Engineer: The target is a phosphoesterase from a Clostridia bacterium: MTIVVASDSHYARAMLMNLAEEIRRRGDIDAVIHLGDMEGDAEWLRGRLTIPVYSVPGNCDMKFNAPAEVVATLGGVKVMMCHGHAQRVKYTLDPLAYRAMELGVSVALFGHTHARCLRNEGGVLLLNPGALKDGRYALIEIENGDIKMPRLLEL

The starting minibinder is: GPNPNPHLELIYFLKDGTEITVEVHKGKIKVTVKPSPENPDAEYEIEVEYDPDKPDEKMKSKKLPKKQ

The predicted pose of the binder on its target:
Amino acid sequence: MTIVVASDSHYARAMLMNLAEEIRRRGDIDAVIHLGDMEGDAEWLRGRLTIPVYSVPGNCDMKFNAPAEVVATLGGVKVMMCHGHAQRVKYTLDPLAYRAMELGVSVALFGHTHARCLRNEGGVLLLNPGALKDGRYALIEIENGDIKMPRLLEL
Amino acid sequence: GPNPNPHLELIYFLKDGTEITVEVHKGKIKVTVKPSPENPDAEYEIEVEYDPDKPDEKMKSKKLPKKQ
């Protein structure tokens, strides 16, 4: 199972189009995770892709109709999705790491900082793909309950 | 693609800090309300069973009592 992780697209339509085209070109992407800023960009991707798009709202998303956190069991791996603003990731990763441990996840995906991050904290992999508006995204690969080292990529 | 119906936990936060978790797995929905310091008594669980292959079958629900 191969998953695209993107965040902080901020209506950068050209980068959204480039990401969608890369997903089609590969042909092996099973899902997209969009970590907010903006939910409207996740909806745009849903309208153009045939694979599932999971999303959470960012701090610039003022809608109350979406969950603040999503935990999905994907390929036998528990994956947490959040934007990171409520977890205060601009100051420290400690609240995110504690929340991920409380939820029993193996991977916590976040955005908000626009800065790529790949760090192991207490057995939880913390991943920020960077900002899609800057052409940055990540891949995670899951095989039989095992997550491979994520790849931090650029369009 | 693989696993079209993953086990999902959708987590919502209310303004008073109340946490609502909607767990979705294999046609079952479980709603858990976690209390907050501002609303310490707001704890209950609702379990709903729904089979999408039997749409005429009545949905079953069970409300668990508050823990005190």
């Amino acid at each position: 199972m191969t998953i695209v992780v993107a965040s902080d697209s901020h209506y950068a339509r050209a980068m959204l189009m480039n990401l969608a085209e890369e997903i089609r070109r590969r042909g092996d992407i099973d899902a997209v995770i969009h970590l907010g800023d903006m939910e409207g960009d996740a909806e745009w991707l849903r309208g153009r892709l045939t694979i599932p798009v999971y999303s959470v709202p960012g701090n610039c998303d003022m809608k109350f109709n979406a969950p603040a956190e999503v935990v999905a069991t994907l390929g036998g791996v528990k994956v947490m999705m959040c934007h990171g603003h409520a977890q205060r990731v601009k100051y420290t990763l400690d609240p995110l790491a504690y929340r991920a441990m409380e939820l029993g996840v193996s991977v916590a995906l976040f955005g908000h900082t626009h800065a790529r991050c790949l760090r192991n904290e207490g057995g939880v992999l913390l991943l920020n793909p960077g900002a899609l508006k800057d052409g940055r995204y990540a891949l995670i690969e899951i095989e039989n309950g095992d997550i491979k080292m994520p790849r931090l990529l650029e369009l | 693609g693989p696993n079209p119906n993953p086990h999902l936990e959708l987590i919502y936060f209310l303004k008073d800090g109340t946490e609502i978790t909607v767990e979705v797995h294999k046609g079952k929905i479980k709603v858990t309300v976690k209390p907050s310091p501002e609303n310490p008594d707001a704890e209950y669980e609702i379990e709903v069973e729904y089979d999408p292959d039997k749409p005429d079958e009545k949905m079953k629900s069970k409300k668990l009592p508050k823990k005190q």

Analyst: All structures and binding outcomes here are computed, not measured.

Engineer: Binder D56, in strand 5, has no steady contact with the target. Could D56->T give a tighter hold?

Analyst: No, the predicted hold is far looser, and the binder has no reliable placement. Contacts don't explain this, though an effect on the binder's own fold is possible.

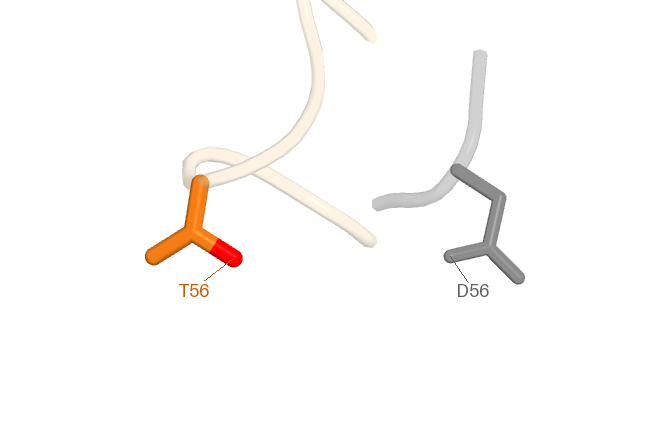
D56->T overlaid on the earlier pose, with the old side chain gray, the new one orange and no target residue (blue in these close-ups) near enough to draw. Dashes in these pictures mark polar contacts in a single prediction; the discussion ignores those that don't recur across predictions.

Engineer: In binder strand 1, E9 makes a backbone hydrogen bond with target V71, packs against it and forms a salt bridge with K78. Binder L10 rests on target P67 and V70. Does E9->V + L10->E weaken or strengthen binding?

Analyst: It weakens predicted binding greatly, leaving no dependable pose. Valine cannot form the salt bridge, and glutamate would put a charge against a nonpolar patch. Either could be responsible.

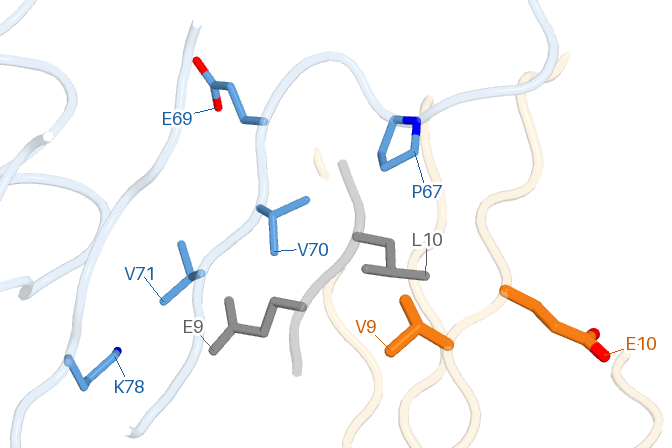
E9->V + L10->E overlaid on the earlier pose, near target P67, V70, V71 and K78.

Engineer: Further along that strand, F13 lies against target A68 and E69, while L14 has no lasting contact. What is the expected effect of F13->L + L14->D?

Analyst: It is expected to diminish binding sharply, and the placement becomes uncertain. Losing the flat ring may matter, as may adding aspartate, which is generally a poor strand former.

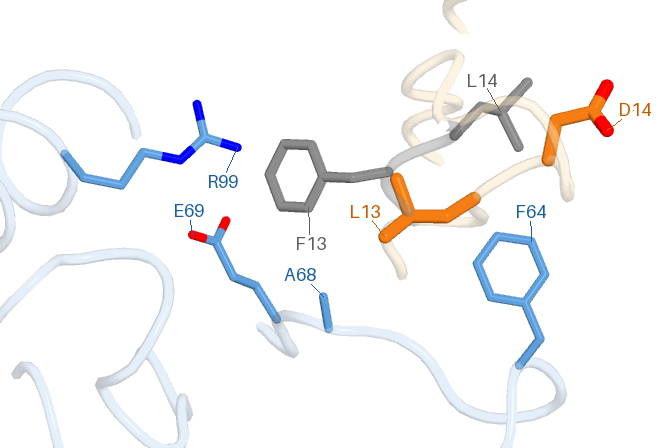
F13->L + L14->D overlaid on the earlier pose, near target A68, E69 and R99.

Engineer: What happens if we go with E9->W + L10->Y, replacing the binder residues that meet target V71 and K78, and P67 and V70?

Analyst: Predicted binding gets weaker, with no trustworthy pose. The salt bridge is given up and two bulky rings need room, but I can't separate their effects.

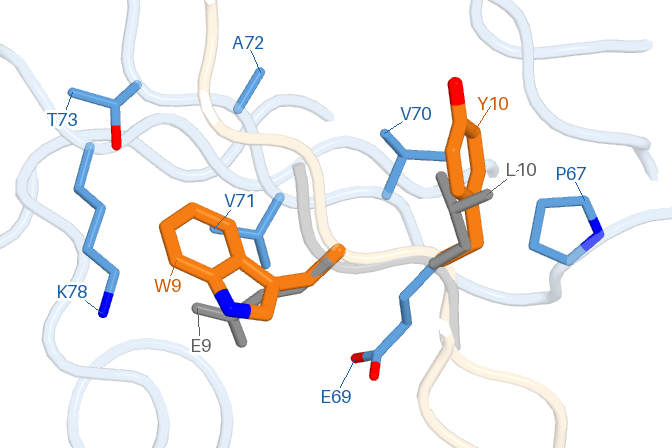
E9->W + L10->Y beside target P67, V70, V71 and K78.

Engineer: Binder P2, in a loop, touches target D30. Binder I11, in strand 1, makes backbone hydrogen bonds with target A68 and E69 and packs against E69 and L103. My claim is that P2->L + I11->F binds better than the running best. Agree or disagree?

Analyst: Disagree; it is predicted to bind far worse, and no clear pose emerges. Isoleucine's branched side chain suits a strand, and phenylalanine may fit poorly beside target L103. The loop edit could also contribute.

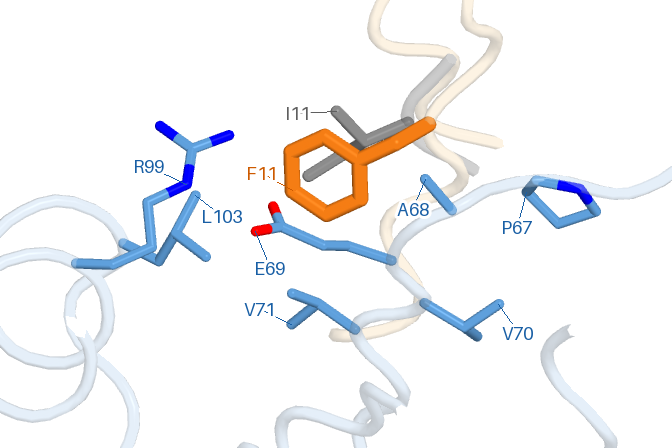
I11->F overlaid on the earlier pose, near target A68, E69 and L103.

Engineer: Binder K34, in strand 3, pairs with target E102 but sits near the like-charged R99. Binder E9 and I11 bond to the target's V71 and A68–E69 backbone. Is E9->R + I11->P + K34->L a gain or a loss?

Analyst: Seemingly a large loss in predicted binding, with no settled pose. Proline lacks the backbone NH used in strand pairing, arginine would face target K78, and leucine cannot form a salt bridge. Any of these could hurt.

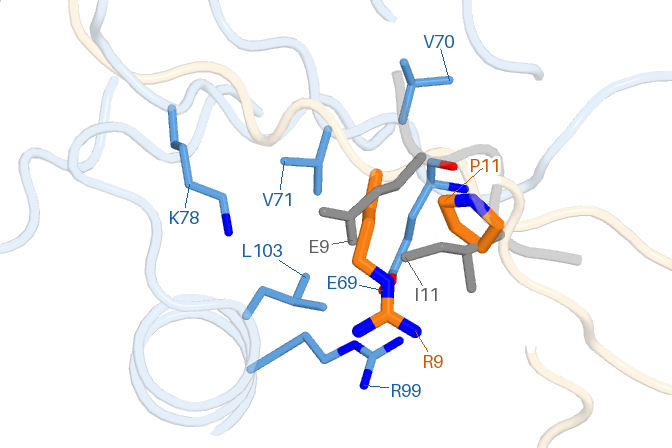
I11->P + E9->R overlaid on the earlier pose, near target E69, V71, K78 and L103.

Engineer: Binder G1 only grazes target D30. In strand 1, Y12 covers target A66 and P67, and F13 covers A68 and E69. Could G1->T + Y12->F + F13->V tighten the hold?

Analyst: No, the modelled hold is looser and the placement doubtful. Position 12 keeps its ring, so I suspect the smaller valine at 13, though that edit isn't isolated.

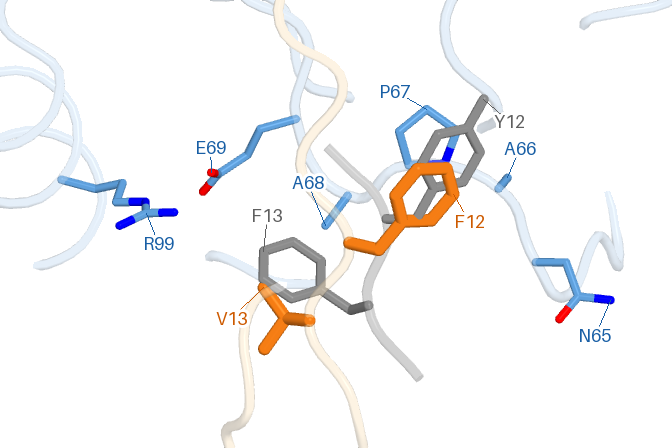
Y12->F + F13->V beside target A66, P67, A68 and E69.

Engineer: Binder E19, in strand 2, forms a salt bridge with target R99. Does E19->M + F13->M, which also replaces the ring on target A68 and E69, weaken or strengthen binding?

Analyst: It weakens it in the prediction, and the pose is unreliable. Flexible, neutral methionine probably substitutes poorly for the charge, the ring or both.

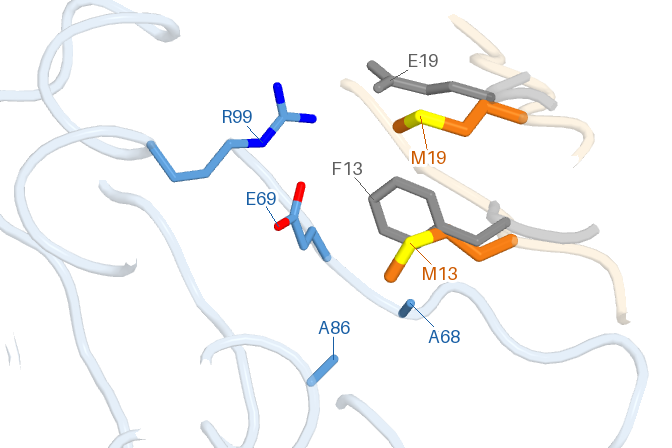
F13->M + E19->M beside target A68, E69 and R99.

Engineer: Binder P2 sits on target D30, and Y12 on A66 and P67. What should I expect from P2->E + Y12->W?

Analyst: Expect diminished binding, with no firm placement. Glutamate could repel target D30, and tryptophan may be too large to lie neatly on that target loop.

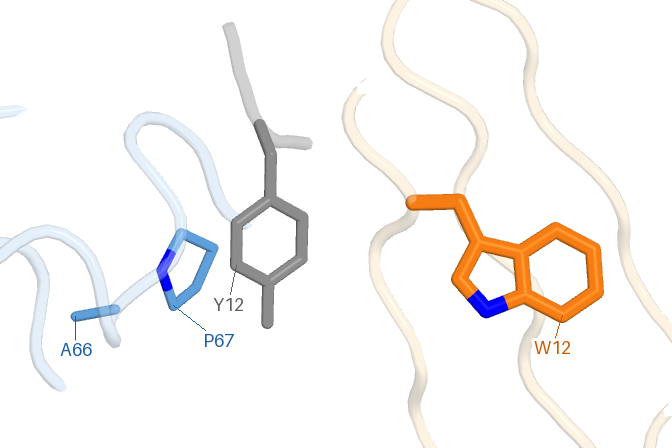
Y12->W overlaid on the earlier pose, near target A66 and P67.

Engineer: What happens with E9->V + L10->A, again at the binder residues facing target V71 and K78, and P67 and V70?

Analyst: Computed binding gets much weaker, and the pose can't be trusted. Position 10 is uncharged this time, so an added charge cannot explain both E9->V designs. Both remove leucine's packing and shorten residue 9, which may leave the strand too little contact.

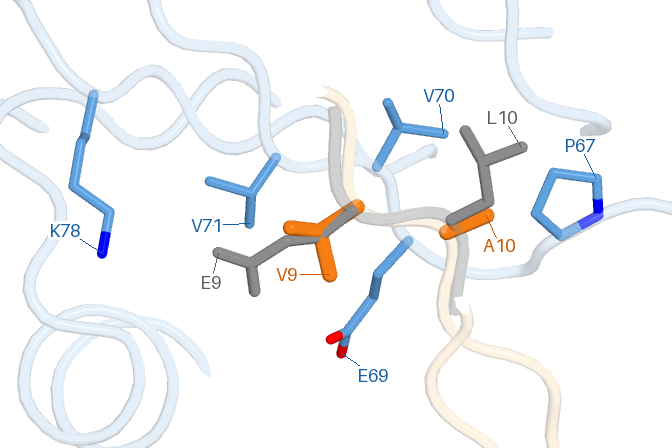
E9->V + L10->A beside target P67, V70, V71 and K78.

Engineer: Binder E57, in strand 5, makes no persistent target contact. I claim E57->V is a better binder than the running best. Do you agree?

Analyst: Agree, it is predicted to bind better and becomes the running best. V57 has no steady contact either. Binder E9 loses its packing on target V71 and its salt bridge to K78, and binder K34 loses its bridge to target E102, so contacts don't explain the gain. Valine favors strands and may steady the binder's fold.

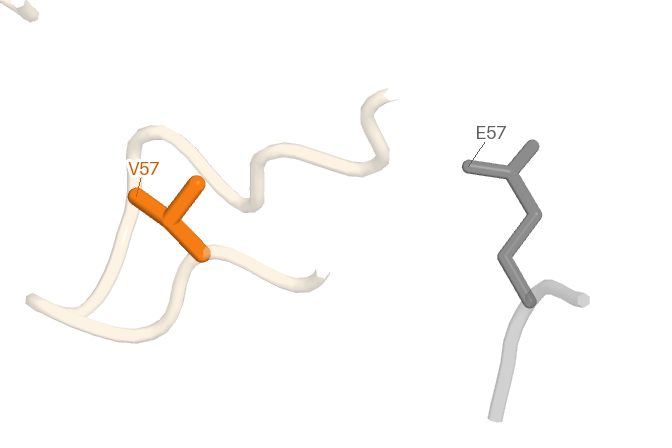
E57->V with the old binder overlaid on the new pose and no target residue near enough to draw.

Engineer: With V57 kept, binder L10 touches target P67, and F13 touches A68 and E69. Is L10->F + F13->H a gain or a loss?

Analyst: Seemingly a gain in predicted binding, and both edits carry forward. The pose shifts, with F10 reaching target P67 and V70 and H13 resting on A68. Binder K54 now packs against target R46 and makes a backbone hydrogen bond to it, while binder D56 pairs with target K63. Phenylalanine probably covers the nonpolar patch more fully, and histidine keeps a flat ring, but the credit can't be divided.

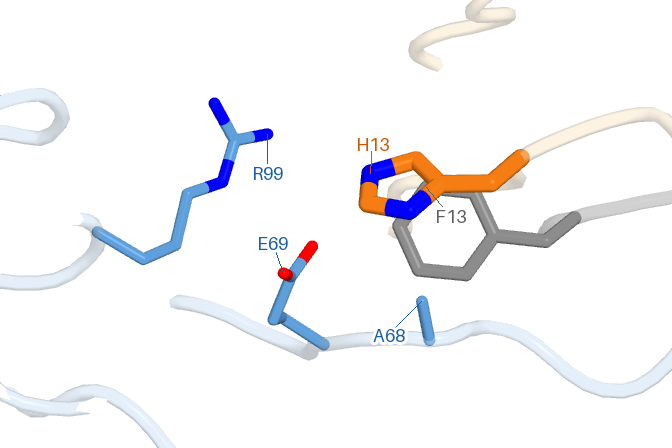
F13->H beside target A68, E69 and R99.

Engineer: Binder L8, in strand 1, packs against target Y54 and A72. Binder E9 has its backbone bond to target V71, and E19 its salt bridge to R99. Could L8->A + E9->K + E19->D give a tighter hold?

Analyst: No, the predicted hold is looser. A8 touches only target A72, K9 keeps the backbone bond, and the shorter D19 no longer holds R99. Binder I11 loses target L103 and K54 loses R46. New contacts, from binder I11 and H13 to target E69 and from binder P55 to target P52, apparently don't compensate.

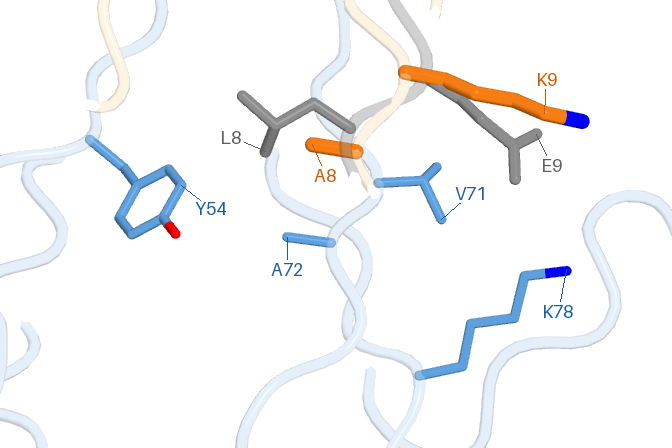
E9->K + L8->A beside target Y54, V71, A72 and K78.

Engineer: Binder E9 bonds to target V71, F10 covers P67 and V70, and H13 meets A68. Does E9->W + F10->Y + H13->E weaken or strengthen binding?

Analyst: It greatly weakens modelled binding, and no convincing pose remains. Glutamate at 13 could repel target E69, and tyrosine brings a hydroxyl to a nonpolar patch. This is another loss pairing W9 with Y10, but it doesn't tell us which is at fault, if either.

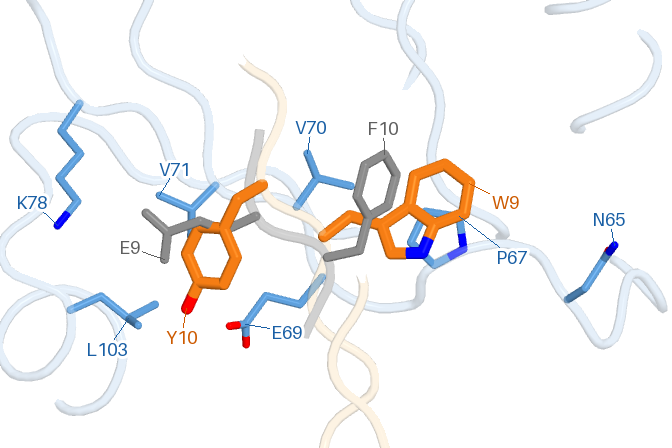
E9->W + F10->Y beside target P67, V70, V71 and K78.

Engineer: Binder L8 touches target Y54 and A72, E9 bonds to V71, and Y12 spans N65, A66 and P67. What is the expected effect of L8->M + E9->W + Y12->F?

Analyst: It is expected to enhance binding, and this becomes the running best. M8 touches target A72, and F12 keeps the tyrosine's contacts. W9 retains the backbone bond and packs against target V71 and K78, plausibly using the lysine's hydrocarbon stem. Binder I11 gains packing on target E69 and H13 a hydrogen bond to it, while D56 loses target K63. W9 and F12 both appear in earlier losses, so their companions seem to matter.

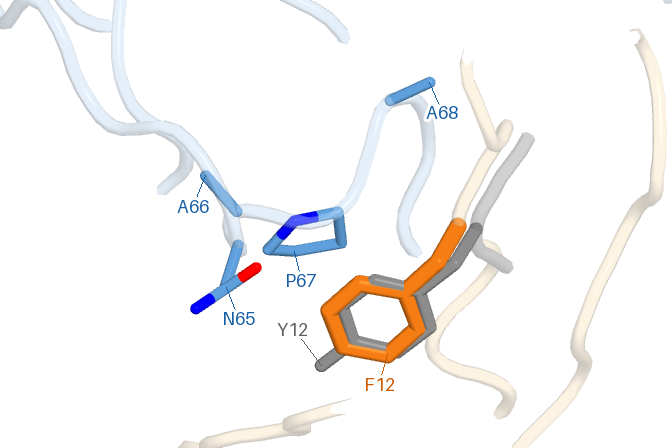
Y12->F beside target N65, A66, P67 and A68.

Engineer: Binder H13 now rests on target A68 and hydrogen bonds to E69. Binder N3, in a loop, has no stable contact, and M59, in strand 5, brushes target N65. What happens with N3->L + H13->E + M59->L?

Analyst: Predicted binding gets far weaker. The pose moves, leaving E13 only skimming target M1, T73 and L74. Neither leucine makes steady contact, and binder I11 loses its packing on target E69. Both designs with E13 fare badly, which fits repulsion from target E69, although neither changes it alone.

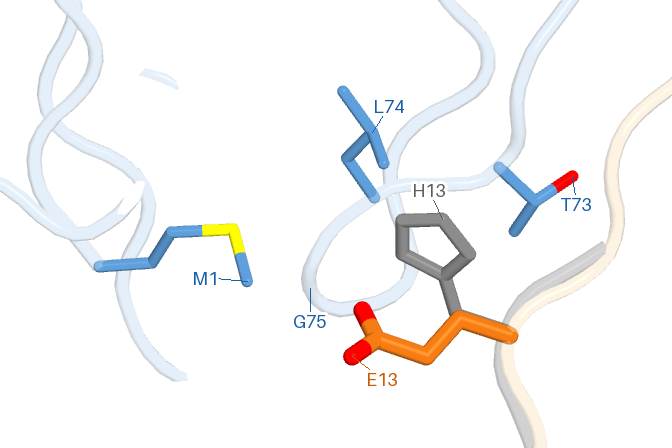
H13->E with the old binder overlaid on the new pose, near target M1, T73 and L74.

Engineer: Binder M8 sits on target A72, W9 on V71 and K78, and F10 on V70. I claim M8->Y + W9->M + F10->I beats the running best. Agree or disagree?

Analyst: Disagree; its computed binding is far worse. Y8 and I10 keep the same partners, and M9 still bonds to and packs against target V71. But M9 misses target K78, and binder K54 loses its backbone bond to target R46. Giving up the broad rings at 9 and 10 may loosen the fit, though Y8 could also contribute.

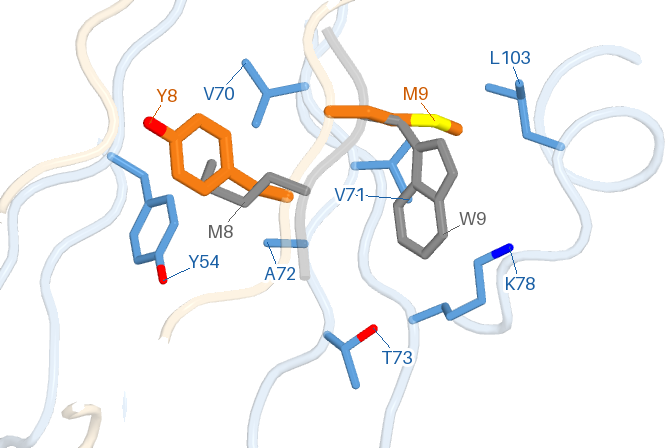
W9->M + M8->Y beside target V71, A72 and K78.

Engineer: Which design is best overall?

Analyst: The one carrying L8->M + E9->W + L10->F + Y12->F + F13->H + E57->V. It is predicted to bind far better than the start, with a confidently modelled interface: GPNPNPHMWFIFHLKDGTEITVEVHKGKIKVTVKPSPENPDAEYEIEVEYDPDKPDVKMKSKKLPKKQ

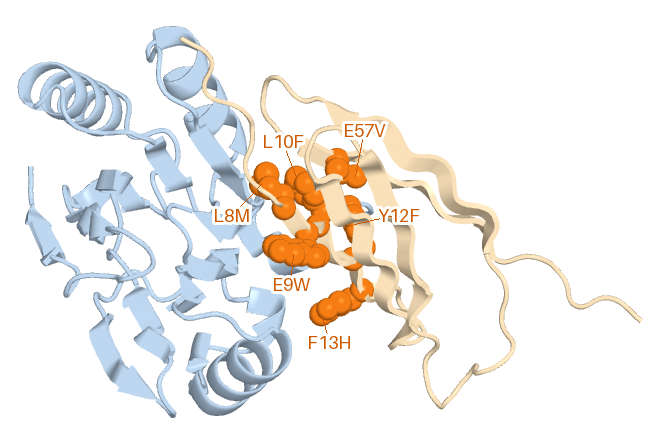
The final complex, with the target pale blue, the binder pale orange and side chains that differ from the start as orange spheres.

Engineer: What does this target want from a binder?

Analyst: The predictions favor a strand paired along target A68 to T73, through backbone hydrogen bonds from binder H7, W9 and I11. Its side chains are mostly nonpolar: methionine at 8 on target A72, tryptophan at 9 on V71 and K78, phenylalanine at 10 on V70, isoleucine at 11 on E69 and L103, and phenylalanine at 12 on N65 to P67. Position 13 seems to suit a ring that can hydrogen bond to target E69.

Around that strand, binder E19 and K34 form salt bridges with target R99 and E102, K54 bonds to R46, and P6 and P55 pack against Y54. Away from the interface, valine is favored over glutamate at binder position 57.

The predictions argue against threonine at binder position 56. Less directly, since these edits come in groups, they argue against proline or phenylalanine at 11, a small or charged residue at 10, glutamate at 13, and shortening or neutralizing E19.